Designing an antibody against an MmcQ/YjbR family protein

The target is an MmcQ/YjbR family DNA-binding protein from Thomasclavelia: MQQCIDGNPYRTRILDYVAERYQSYPQFPWKSAPEHGTLKTAKGKWYGVIMHIPYRSLGIDVDGMTDVCNLKNRPEFIQELIDYKCFYPAYHMNKTYWFTILLDQKLSWKQLQELIDESYRLVSAGK

The starting antibody Fv, with its heavy and light chains each numbered sequentially, is: VH: EVQLVESGAEVKKPGSSVKVSCMASGGIFSILSFSWVRQAPGQGLEWMGGIIIDFGKTNYAQKFQGRVTITADASTSTVYMELSSLRSEDTAVYYCARAELEMTEDGYTLTMDVWGQGTTVTVSS VL: QSALTQPASLSGSPGQSITISCSGSSSDIGRLNSVSWYQQHPGKAPKLIIYDVSKRPSGVSDRLSGSKSGTTASLTISGLQAEDEADYYCSSYIGDNVFVFGGGTKLTVL

The predicted pose of the binder on its target:
């Protein structure tokens, strides 16, 4: 199996992190998109989606595929976060409450953990 | 914000074909999805078919299977609907609509939330 | 024949509330919560007014509300106004990139 099916290091690091911290494991509910994994809280609410999508699906004029992660946050934070470099309007999810992280960029692992934890917290609180 | 502009009115003879265009502006074309819906004079809305560009997937209402073809051209941000073997009862206004796609645990859902202005196609001898 | 059944016409007076029904089979409307409602004025394209059974797009009046029970969805318009006079269509997304429509309801405000 090629490494690109498993994605870049951040895809693996995210999955390891949420497994260890939240006992959260990806589920793959879409037969047409078998690499799209949902991350759920203990109550079964999704707080993240790990995917492998074309760069062009983010408006990037580059051939090929990339790993991305959708996470939830407050609308005002998302509006300030979107930079069209690491952070994009949500891929196929509500763009008011979700955003997409391009995982091939240089990202602070600490920042990424904080974003994951915030998404988990908001979803657990019914937000 | 996505806006849809359809091609101009067409007058066609029975037995011919018509190809209606729908140009999208705004958004990222490759992740948009579209439906075609028609309305004959004095009648209701009738779903014809749709395309999910991102998934490379089309589907058609059984009534139109074999006569309708929906395609997309990313270089011009345009979706096309071609209806062949035209009959007089195909006289209608043809709308394109963006079908907003959202991923859910049961698959994806689609909502026709942005509509074109409609294209009148008249089939007469 | 339409997959979803709506009354062909309804009327109401200004200020009243009216409810438009939309019924179908379990597979056409009962199984999923993907019901939409469209308002269409003469000569105009349809406009989405309700989606996912009860949600309103931005800019749609809170006088319009939607609900579903079993295999029947309903659109309620409270405080009827002259501009509510239009044709109303329900639609259901039934999965697999397929939609069905109701036959439409002509609403007259008297």
């Amino acid at each position: 199996m090629q490494q690109c099916i498993d994605g870049n290091p951040y895809r693996t690091r995210i999955l390891d992190y949420v497994a260890e911290r939240y006992q959260s494991y990806p589920q793959f509910p879409w037969k047409s998109a078998p690499e799209h994994g949902t991350l759920k809280t203990a109550k079964g609410k999704w707080y993240g989606v790990i995917m492998h999508i074309p760069y062009r699906s983010l408006g990037i004029d580059v051939d090929g595929m990339t790993d991305v992660c959708n996470l939830k946050n407050r609308p005002e934070f998302i509006q300030e976060l979107i930079d069209y470099k690491c952070f994009y309007p949500a891929y196929h999810m509500n763009k008011t409450y979700w955003f997409t992280i391009l995982l091939d960029q240089k990202l602070s692992w600490k920042q990424l953990q904080e974003l994951i934890d915030e998404s988990y917290r908001l979803v657990s609180a019914g937000k | 914000e996505v806006q849809l502009v359809e091609s101009g009115a067409e007058v066609k003879k029975p037995g011919s074909s018509v190809k209606v265009s729908c140009m999208a502006s705004g958004g990222i074309f490759s992740i948009l999805s579209f439906s075609w819906v028609r309305q004959a004079p004095g009648q209701g809305l009738e779903w014809m078919g749709g395309i999910i560009i991102d998934f490379g997937k089309t589907n058609y209402a059984q009534k139109f299977q074999g006569r309708v073809t929906i395609t997309a051209d990313a270089s011009t941000s345009t979706v096309y609907m071609e209806l062949s073997s035209l009959r007089s009862e195909d006289t209608a206004v043809y709308y394109c609509a963006r079908a907003e796609l959202e991923m859910t645990e049961d698959g994806y859902t689609l909502t026709m939330d942005v509509w074109g202005q409609g294209t009148t196609v008249t089939v007469s001898s | 024949q339409s997959a979803l059944t709506q009354p062909a016409s309804l009327s109401g007076s200004p200020g009243q509330s009216i409810t438009i029904s939309c019924s179908g089979s379990s597979s056409d409307i009962g199984r999923l919560n993907s019901v939409s409602w469209y308002q269409q004025h003469p000569g105009k394209a349809p406009k989405l007014i309700i989606y996912d059974v009860s949600k309103r797009p931005s800019g749609v009046s809170d006088r319009l509300s939607g609900s579903k029970s079993g295999t029947t969805a309903s659109l309620t318009i409270s405080g009827l106004q002259a501009e509510d006079e239009a044709d109303y269509y329900c639609s259901s997304y039934i999965g697999d990139n397929v939609f069905v429509f109701g036959g439409g309801t002509k609403l007259t405000v008297l």

Nothing here comes from a binding experiment, as every structure and outcome is computed.

Round 1. Is a variant with heavy Glu105 to Asp and heavy Gly107 to Asp preferred over the starting design? Prediction: no, the starting design binds better. In CDR-H3, Glu105 grazes target Gly44 and Trp46, and Gly107 grazes target Trp30. The variant cannot be placed reliably, so neither substitution can be singled out, and both are dropped.

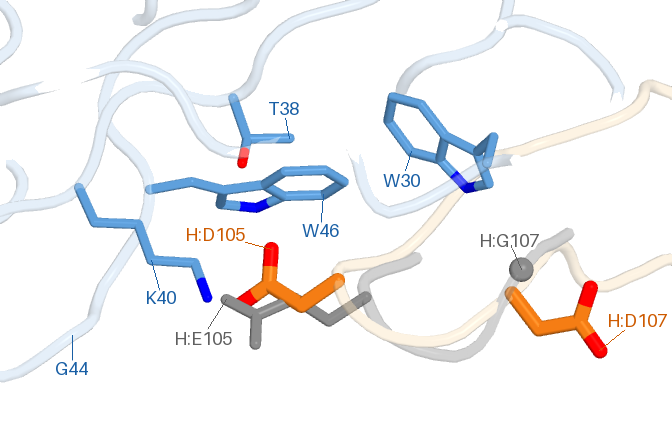
Heavy Glu105 to Asp and Gly107 to Asp, overlaid on the earlier pose near target Trp30, Gly44 and Trp46, with old side chains gray, new ones orange and target residues blue. The close-ups each come from a single predicted structure, whose polar contacts are dashed; the text follows the consensus of the predictions, so the two can differ.

Round 2. Do heavy Glu100 to Met and heavy Gly107 to Asn weaken or strengthen the association? Prediction: they weaken it greatly. Glu100, also in CDR-H3, has no lasting target contact at this stage. The pair removes its charge and adds a side chain near target Trp30, but the resulting pose is too uncertain to explain the loss. The starting design stays.

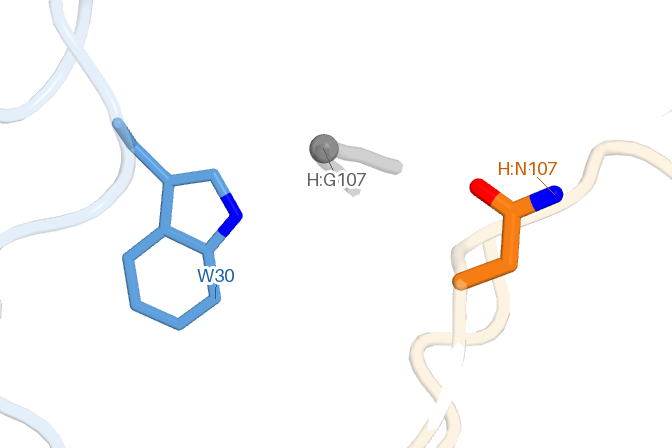
Heavy Gly107 to Asn, overlaid on the earlier pose beside target Trp30.

Round 3. Is the binder improved by heavy Ser30 to Met? Prediction: it appears so. In CDR-H1, the small serine only brushes target Arg56 and Ser57. Methionine rests against both and reaches target Pro54, so its longer, flexible, nonpolar side chain probably covers surface that serine leaves open. This becomes the best design so far.

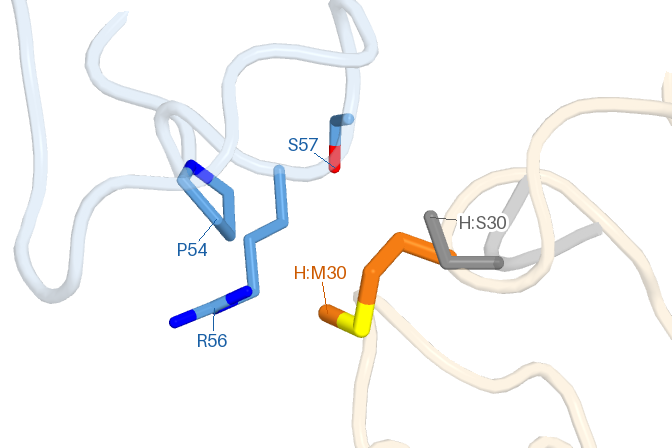
Heavy Ser30 to Met with target Pro54, Arg56 and Ser57.

Round 4. Does heavy Gly107 to Glu strengthen the hold on the target? Prediction: no, binding gets much weaker. A long acidic side chain replaces the glycine that skims target Trp30, and no dependable pose emerges. Together with the aspartate in round 1, this hints that negative charge is unwelcome here. The substitution is discarded.

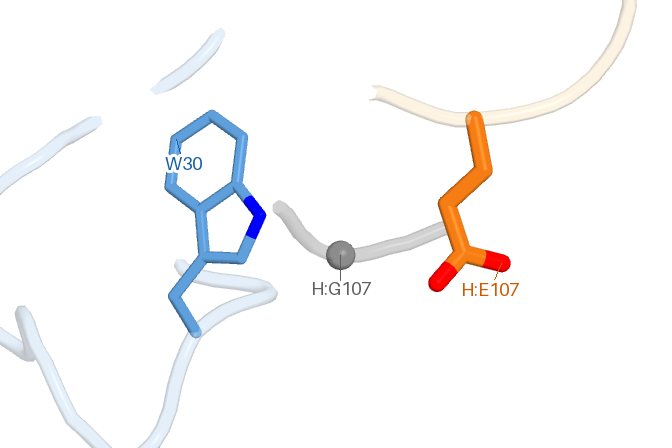
Heavy Gly107 to Glu, overlaid on the earlier pose beside target Trp30.

Round 5. Gain, loss or no change from heavy Gly107 to Asn with heavy Tyr108 to Gln? Prediction: gain. The old residues lightly touch target Trp30 and Ser32, respectively, while neither new one makes lasting contact. Heavy Ile31, Asp54 and Leu101 also lose interactions with target His92, so these contact changes do not explain the gain. Both substitutions are carried forward, and their success suggests that Asn107 alone does not account for round 2.

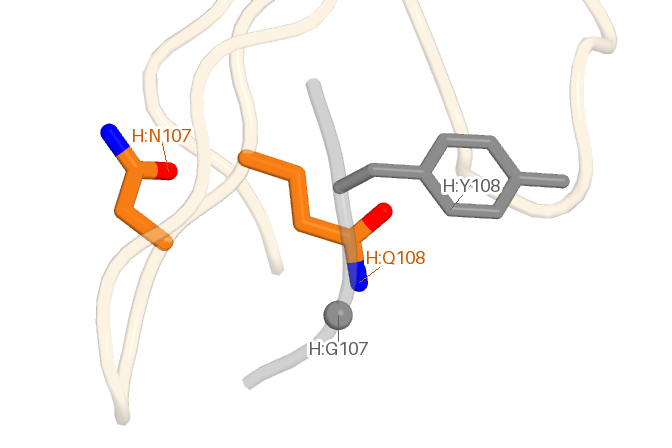
Heavy Gly107 to Asn and Tyr108 to Gln, with the old binder overlaid on the new pose and no target residue near enough to draw.

Round 6. Is the binder worse after heavy Ala99 to Val and heavy Gln108 to Tyr than the best design so far? Prediction: yes, it binds far worse. Neither original residue steadily touches the target, and the variant's placement is unreliable. Branched valine might crowd the base of CDR-H3, but the returning tyrosine could also be responsible. Neither is kept.

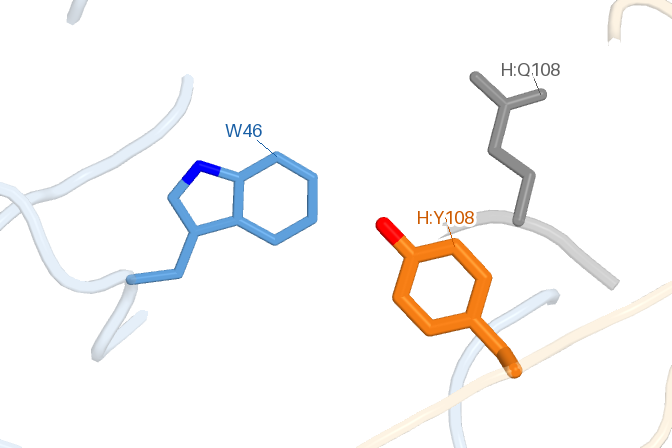
Heavy Gln108 to Tyr, overlaid on the earlier pose near target Trp46.

Round 7. Would heavy Gln108 to Tyr with light Tyr93 to Ser be preferred for engaging the target? Prediction: no, the best design so far binds better. Unlike glutamine, Tyr108 leans on target Trp30 and hydrogen-bonds to target Ser32, while light position 93, in CDR-L3, has no stable contact either way. Contacts with target His36 and His92 appear, but heavy Glu102 leaves target Met93 and heavy Glu105 leaves target Lys45. That exchange may be a poor one, and the pair is dropped.

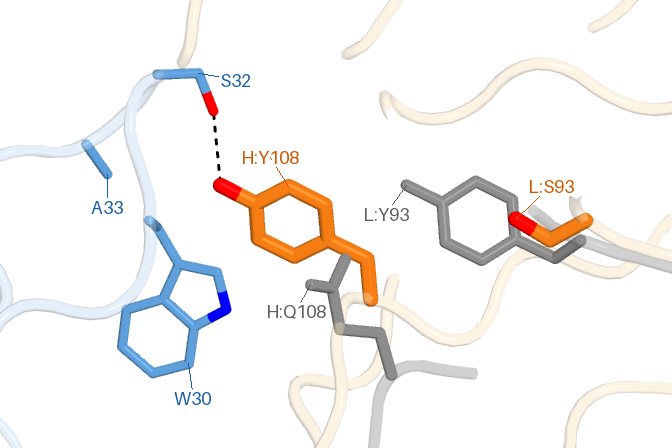
Heavy Gln108 to Tyr and light Tyr93 to Ser, with the old binder overlaid on the new pose, near target Trp30, Ser32 and Ala33.

Round 8. Do heavy Glu100 to Asp and heavy Gln108 to Tyr strengthen or weaken the association? Prediction: they weaken it sharply. In the best design so far, Glu100 forms a salt bridge with target Lys95. Aspartate keeps the charge but loses the bridge, plausibly because it is one carbon shorter. Tyr108 finds no steady partner, and heavy Met30 loses target Pro54. Blame cannot be apportioned, and neither substitution stays.

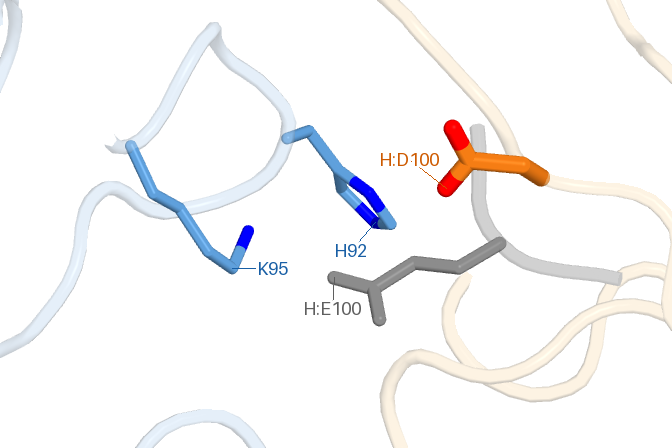
Heavy Glu100 to Asp with target His92 and Lys95.

Round 9. Is the binder improved by heavy Leu32 to Asn and heavy Leu110 to Phe? Prediction: it appears not; binding worsens. These positions, in CDR-H1 and CDR-H3, make no sustained target contact before or after, and heavy Asp54 even gains a hydrogen bond to target His92. The leucines may instead support the loops, and both are retained.

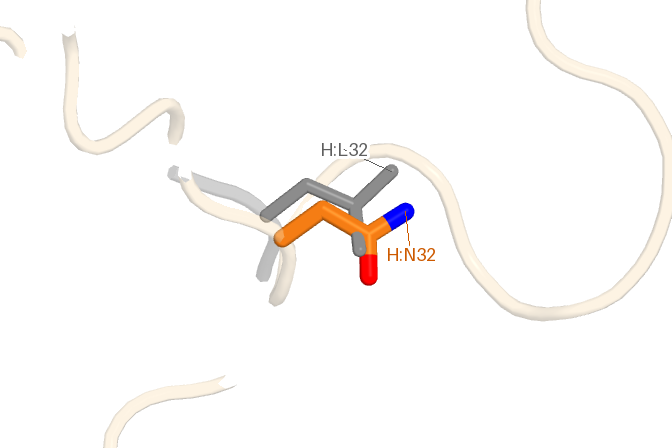
Heavy Leu32 to Asn, with no target residue near enough to draw.

Round 10. Do heavy Met30 to Ser and heavy Leu101 to Met tighten the binder's hold? Prediction: no, binding gets far weaker. Serine trades methionine's packing against target Pro54 and Arg56 for a hydrogen bond to the Arg56 backbone. Met101 keeps leucine's backbone hydrogen bond with target His92, but in CDR-H2, heavy Asp54 loses target Tyr91 and heavy Phe55 loses target His92. Round 3 suggests that removing Met30 explains part of the cost. The pair is rejected.

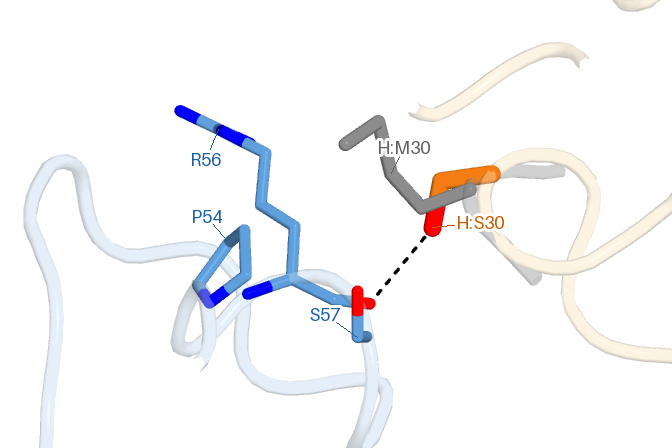
Heavy Met30 to Ser with target Pro54, Arg56 and Ser57.

Round 11. Gain, loss or no change from heavy Gln108 to Tyr with light Gly95 to Ser? Prediction: a large loss. Tyrosine gains contact with target Trp30, while light position 95 stays out of steady contact. The binder shifts, and heavy Phe55 comes off target His92, although heavy Leu101 and Met103 add packing nearby. Either substitution could drive the shift, and neither is kept.

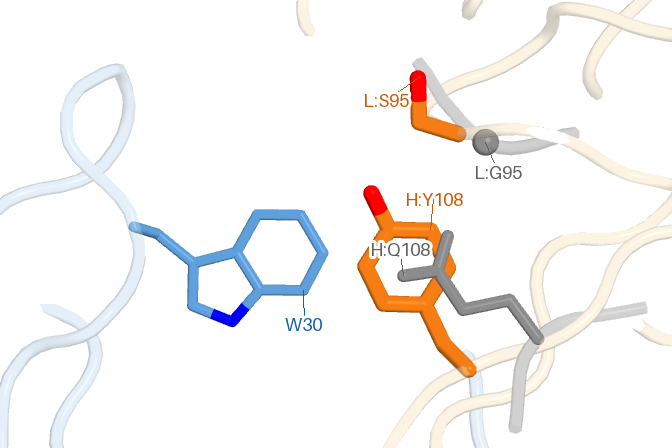
Heavy Gln108 to Tyr and light Gly95 to Ser, with target Trp30.

Round 12. Is the binder worse after heavy Leu101 to Ile and heavy Glu105 to Gln? Prediction: yes, much worse. Isoleucine lies against target His92 but lacks leucine's backbone hydrogen bond, perhaps because branching near the backbone alters the loop. Neutral Gln105 still touches target Trp46 and hydrogen-bonds to the backbones of Gly44 and Trp46, but gives up glutamate's contact with the positive Lys45. Heavy Met30 and Met103 also lose target Pro54 and Trp30, respectively. Both substitutions are dropped.

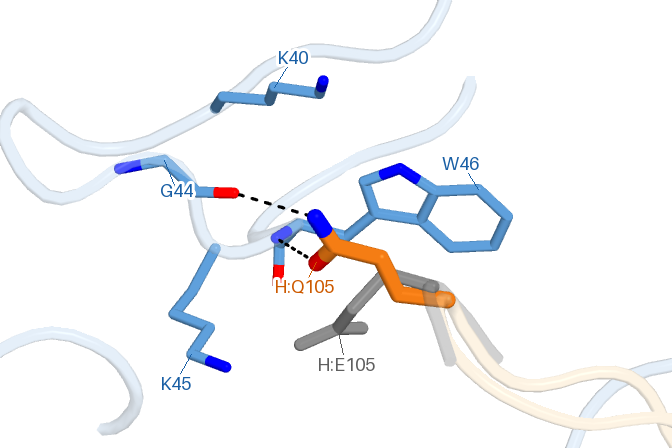
Heavy Glu105 to Gln with target Lys40, Gly44, Lys45 and Trp46.

Round 13. Would heavy Ile31 to Val with heavy Phe55 to Tyr be the preferred variant? Prediction: no, the best design so far binds far better. Isoleucine spans target Ser57 and Tyr91, whereas the shorter valine reaches only Tyr91. Phenylalanine sits against target His92, whereas tyrosine, with its added hydroxyl, merely skims Tyr91 and His92. Both conservative substitutions seem to loosen the fit, and neither is adopted.

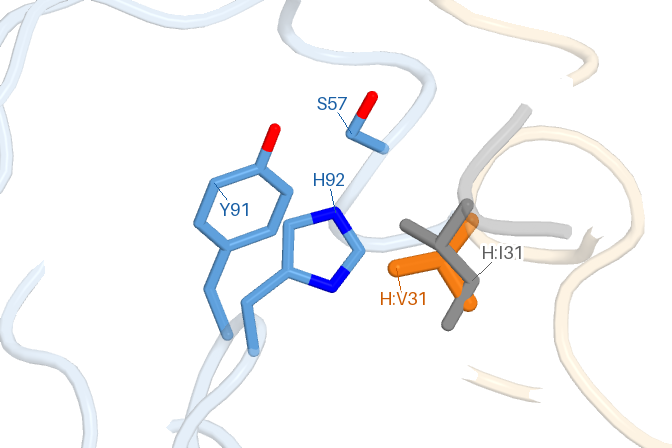
Heavy Ile31 to Val with target Ser57, Tyr91 and His92.

Round 14. Does heavy Leu101 to Gly weaken or strengthen the association? Prediction: it weakens it severely. Leucine hydrogen-bonds to target His92 through its backbone, which glycine could also do in principle, yet the variant has no trustworthy pose. The leucine side chain may help hold that backbone in place. Leu101 stays.

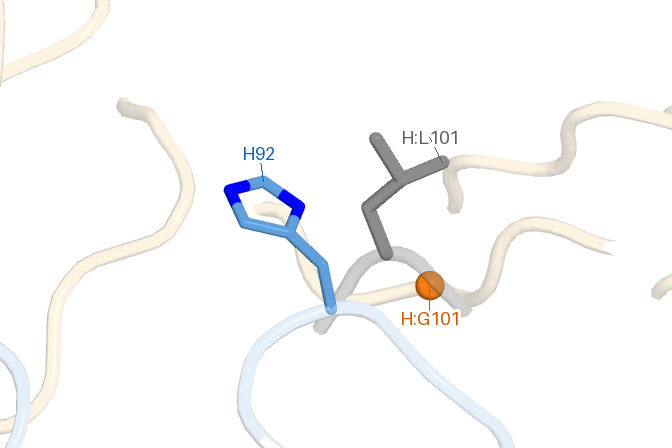
Heavy Leu101 to Gly with target His92.

Round 15. Is the binder improved by heavy Phe55 to Asp and heavy Leu101 to Phe? Prediction: it appears not; binding worsens greatly. Both original residues engage target His92. One trades a ring for a charge and the other gains a bulky ring, so either could disturb this site, but the pose is too uncertain to tell. The pair is discarded.

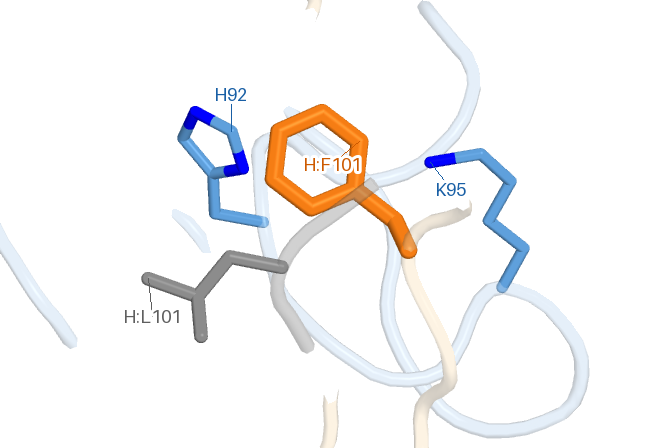
Heavy Leu101 to Phe, overlaid on the earlier pose near target His92 and Lys95.

Round 16. Does heavy Glu102 to Asn strengthen the hold on the target? Prediction: no, binding gets much weaker. Glutamate lies along target Met93 and Asn94, while asparagine only grazes them and His92. Lost reach, lost charge or both probably matter, and Glu102 is retained.

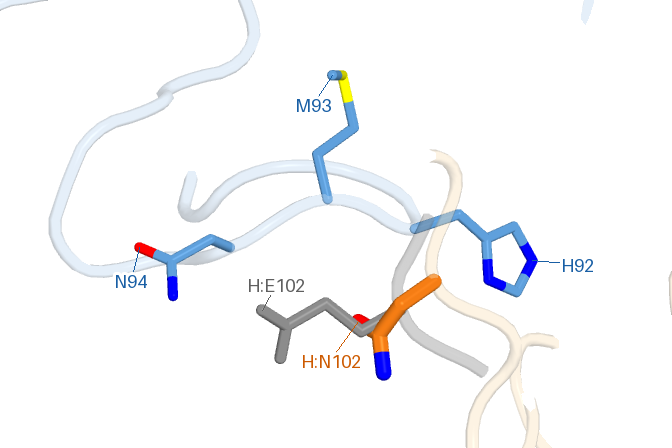
Heavy Glu102 to Asn with target His92, Met93 and Asn94.

The best design overall comes from round 5 and carries heavy Ser30 to Met, Gly107 to Asn and Tyr108 to Gln. It is predicted to bind far better than the start, with moderate confidence in its modelled interface. Its sequence is: VH: EVQLVESGAEVKKPGSSVKVSCMASGGIFMILSFSWVRQAPGQGLEWMGGIIIDFGKTNYAQKFQGRVTITADASTSTVYMELSSLRSEDTAVYYCARAELEMTEDNQTLTMDVWGQGTTVTVSS VL: QSALTQPASLSGSPGQSITISCSGSSSDIGRLNSVSWYQQHPGKAPKLIIYDVSKRPSGVSDRLSGSKSGTTASLTISGLQAEDEADYYCSSYIGDNVFVFGGGTKLTVL

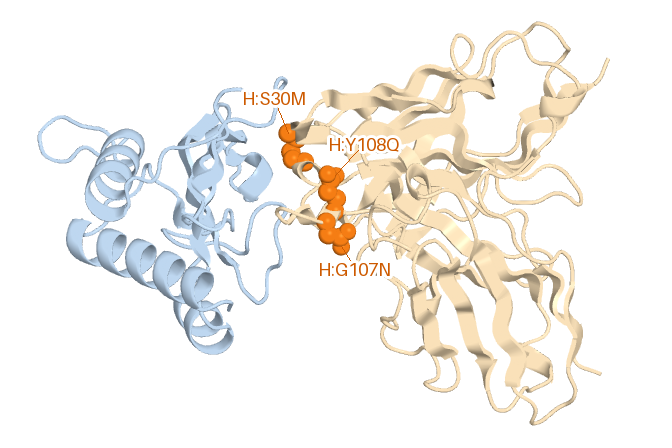
The final complex, with the target pale blue, the binder pale orange and side chains that differ from the start as orange spheres.

For this target, the predictions favor an interface carried by the heavy chain. CDR-H1 offers nonpolar side chains with enough reach: Ile28 at target Ser57 and Gly59, Met30 at target Pro54 and Arg56, and Ile31 at target Ser57 and Tyr91. In CDR-H2, Asp54 hydrogen-bonds to target Ser57 and Tyr91, and the Phe55 ring meets target His92. In CDR-H3, Leu101 and Met103 hydrogen-bond to target His92 through their backbones, and Met103 also rests against target Trp30. Long acidic side chains are favored around them: Glu100 for target Lys95, Glu102 for target Met93 and Asn94, and Glu105 for target Lys45 and Trp46.

The predictions also favor the neutral, polar pair of heavy Asn107 and Gln108, although neither steadily touches the target. They argue against glutamate at heavy 107, glycine at heavy 101 and asparagine at heavy 102. Less firmly, since these changes only come in pairs, they discourage other replacements of heavy Leu101, shortening heavy Ile31, Glu100 or Glu105, and restoring tyrosine at heavy 108.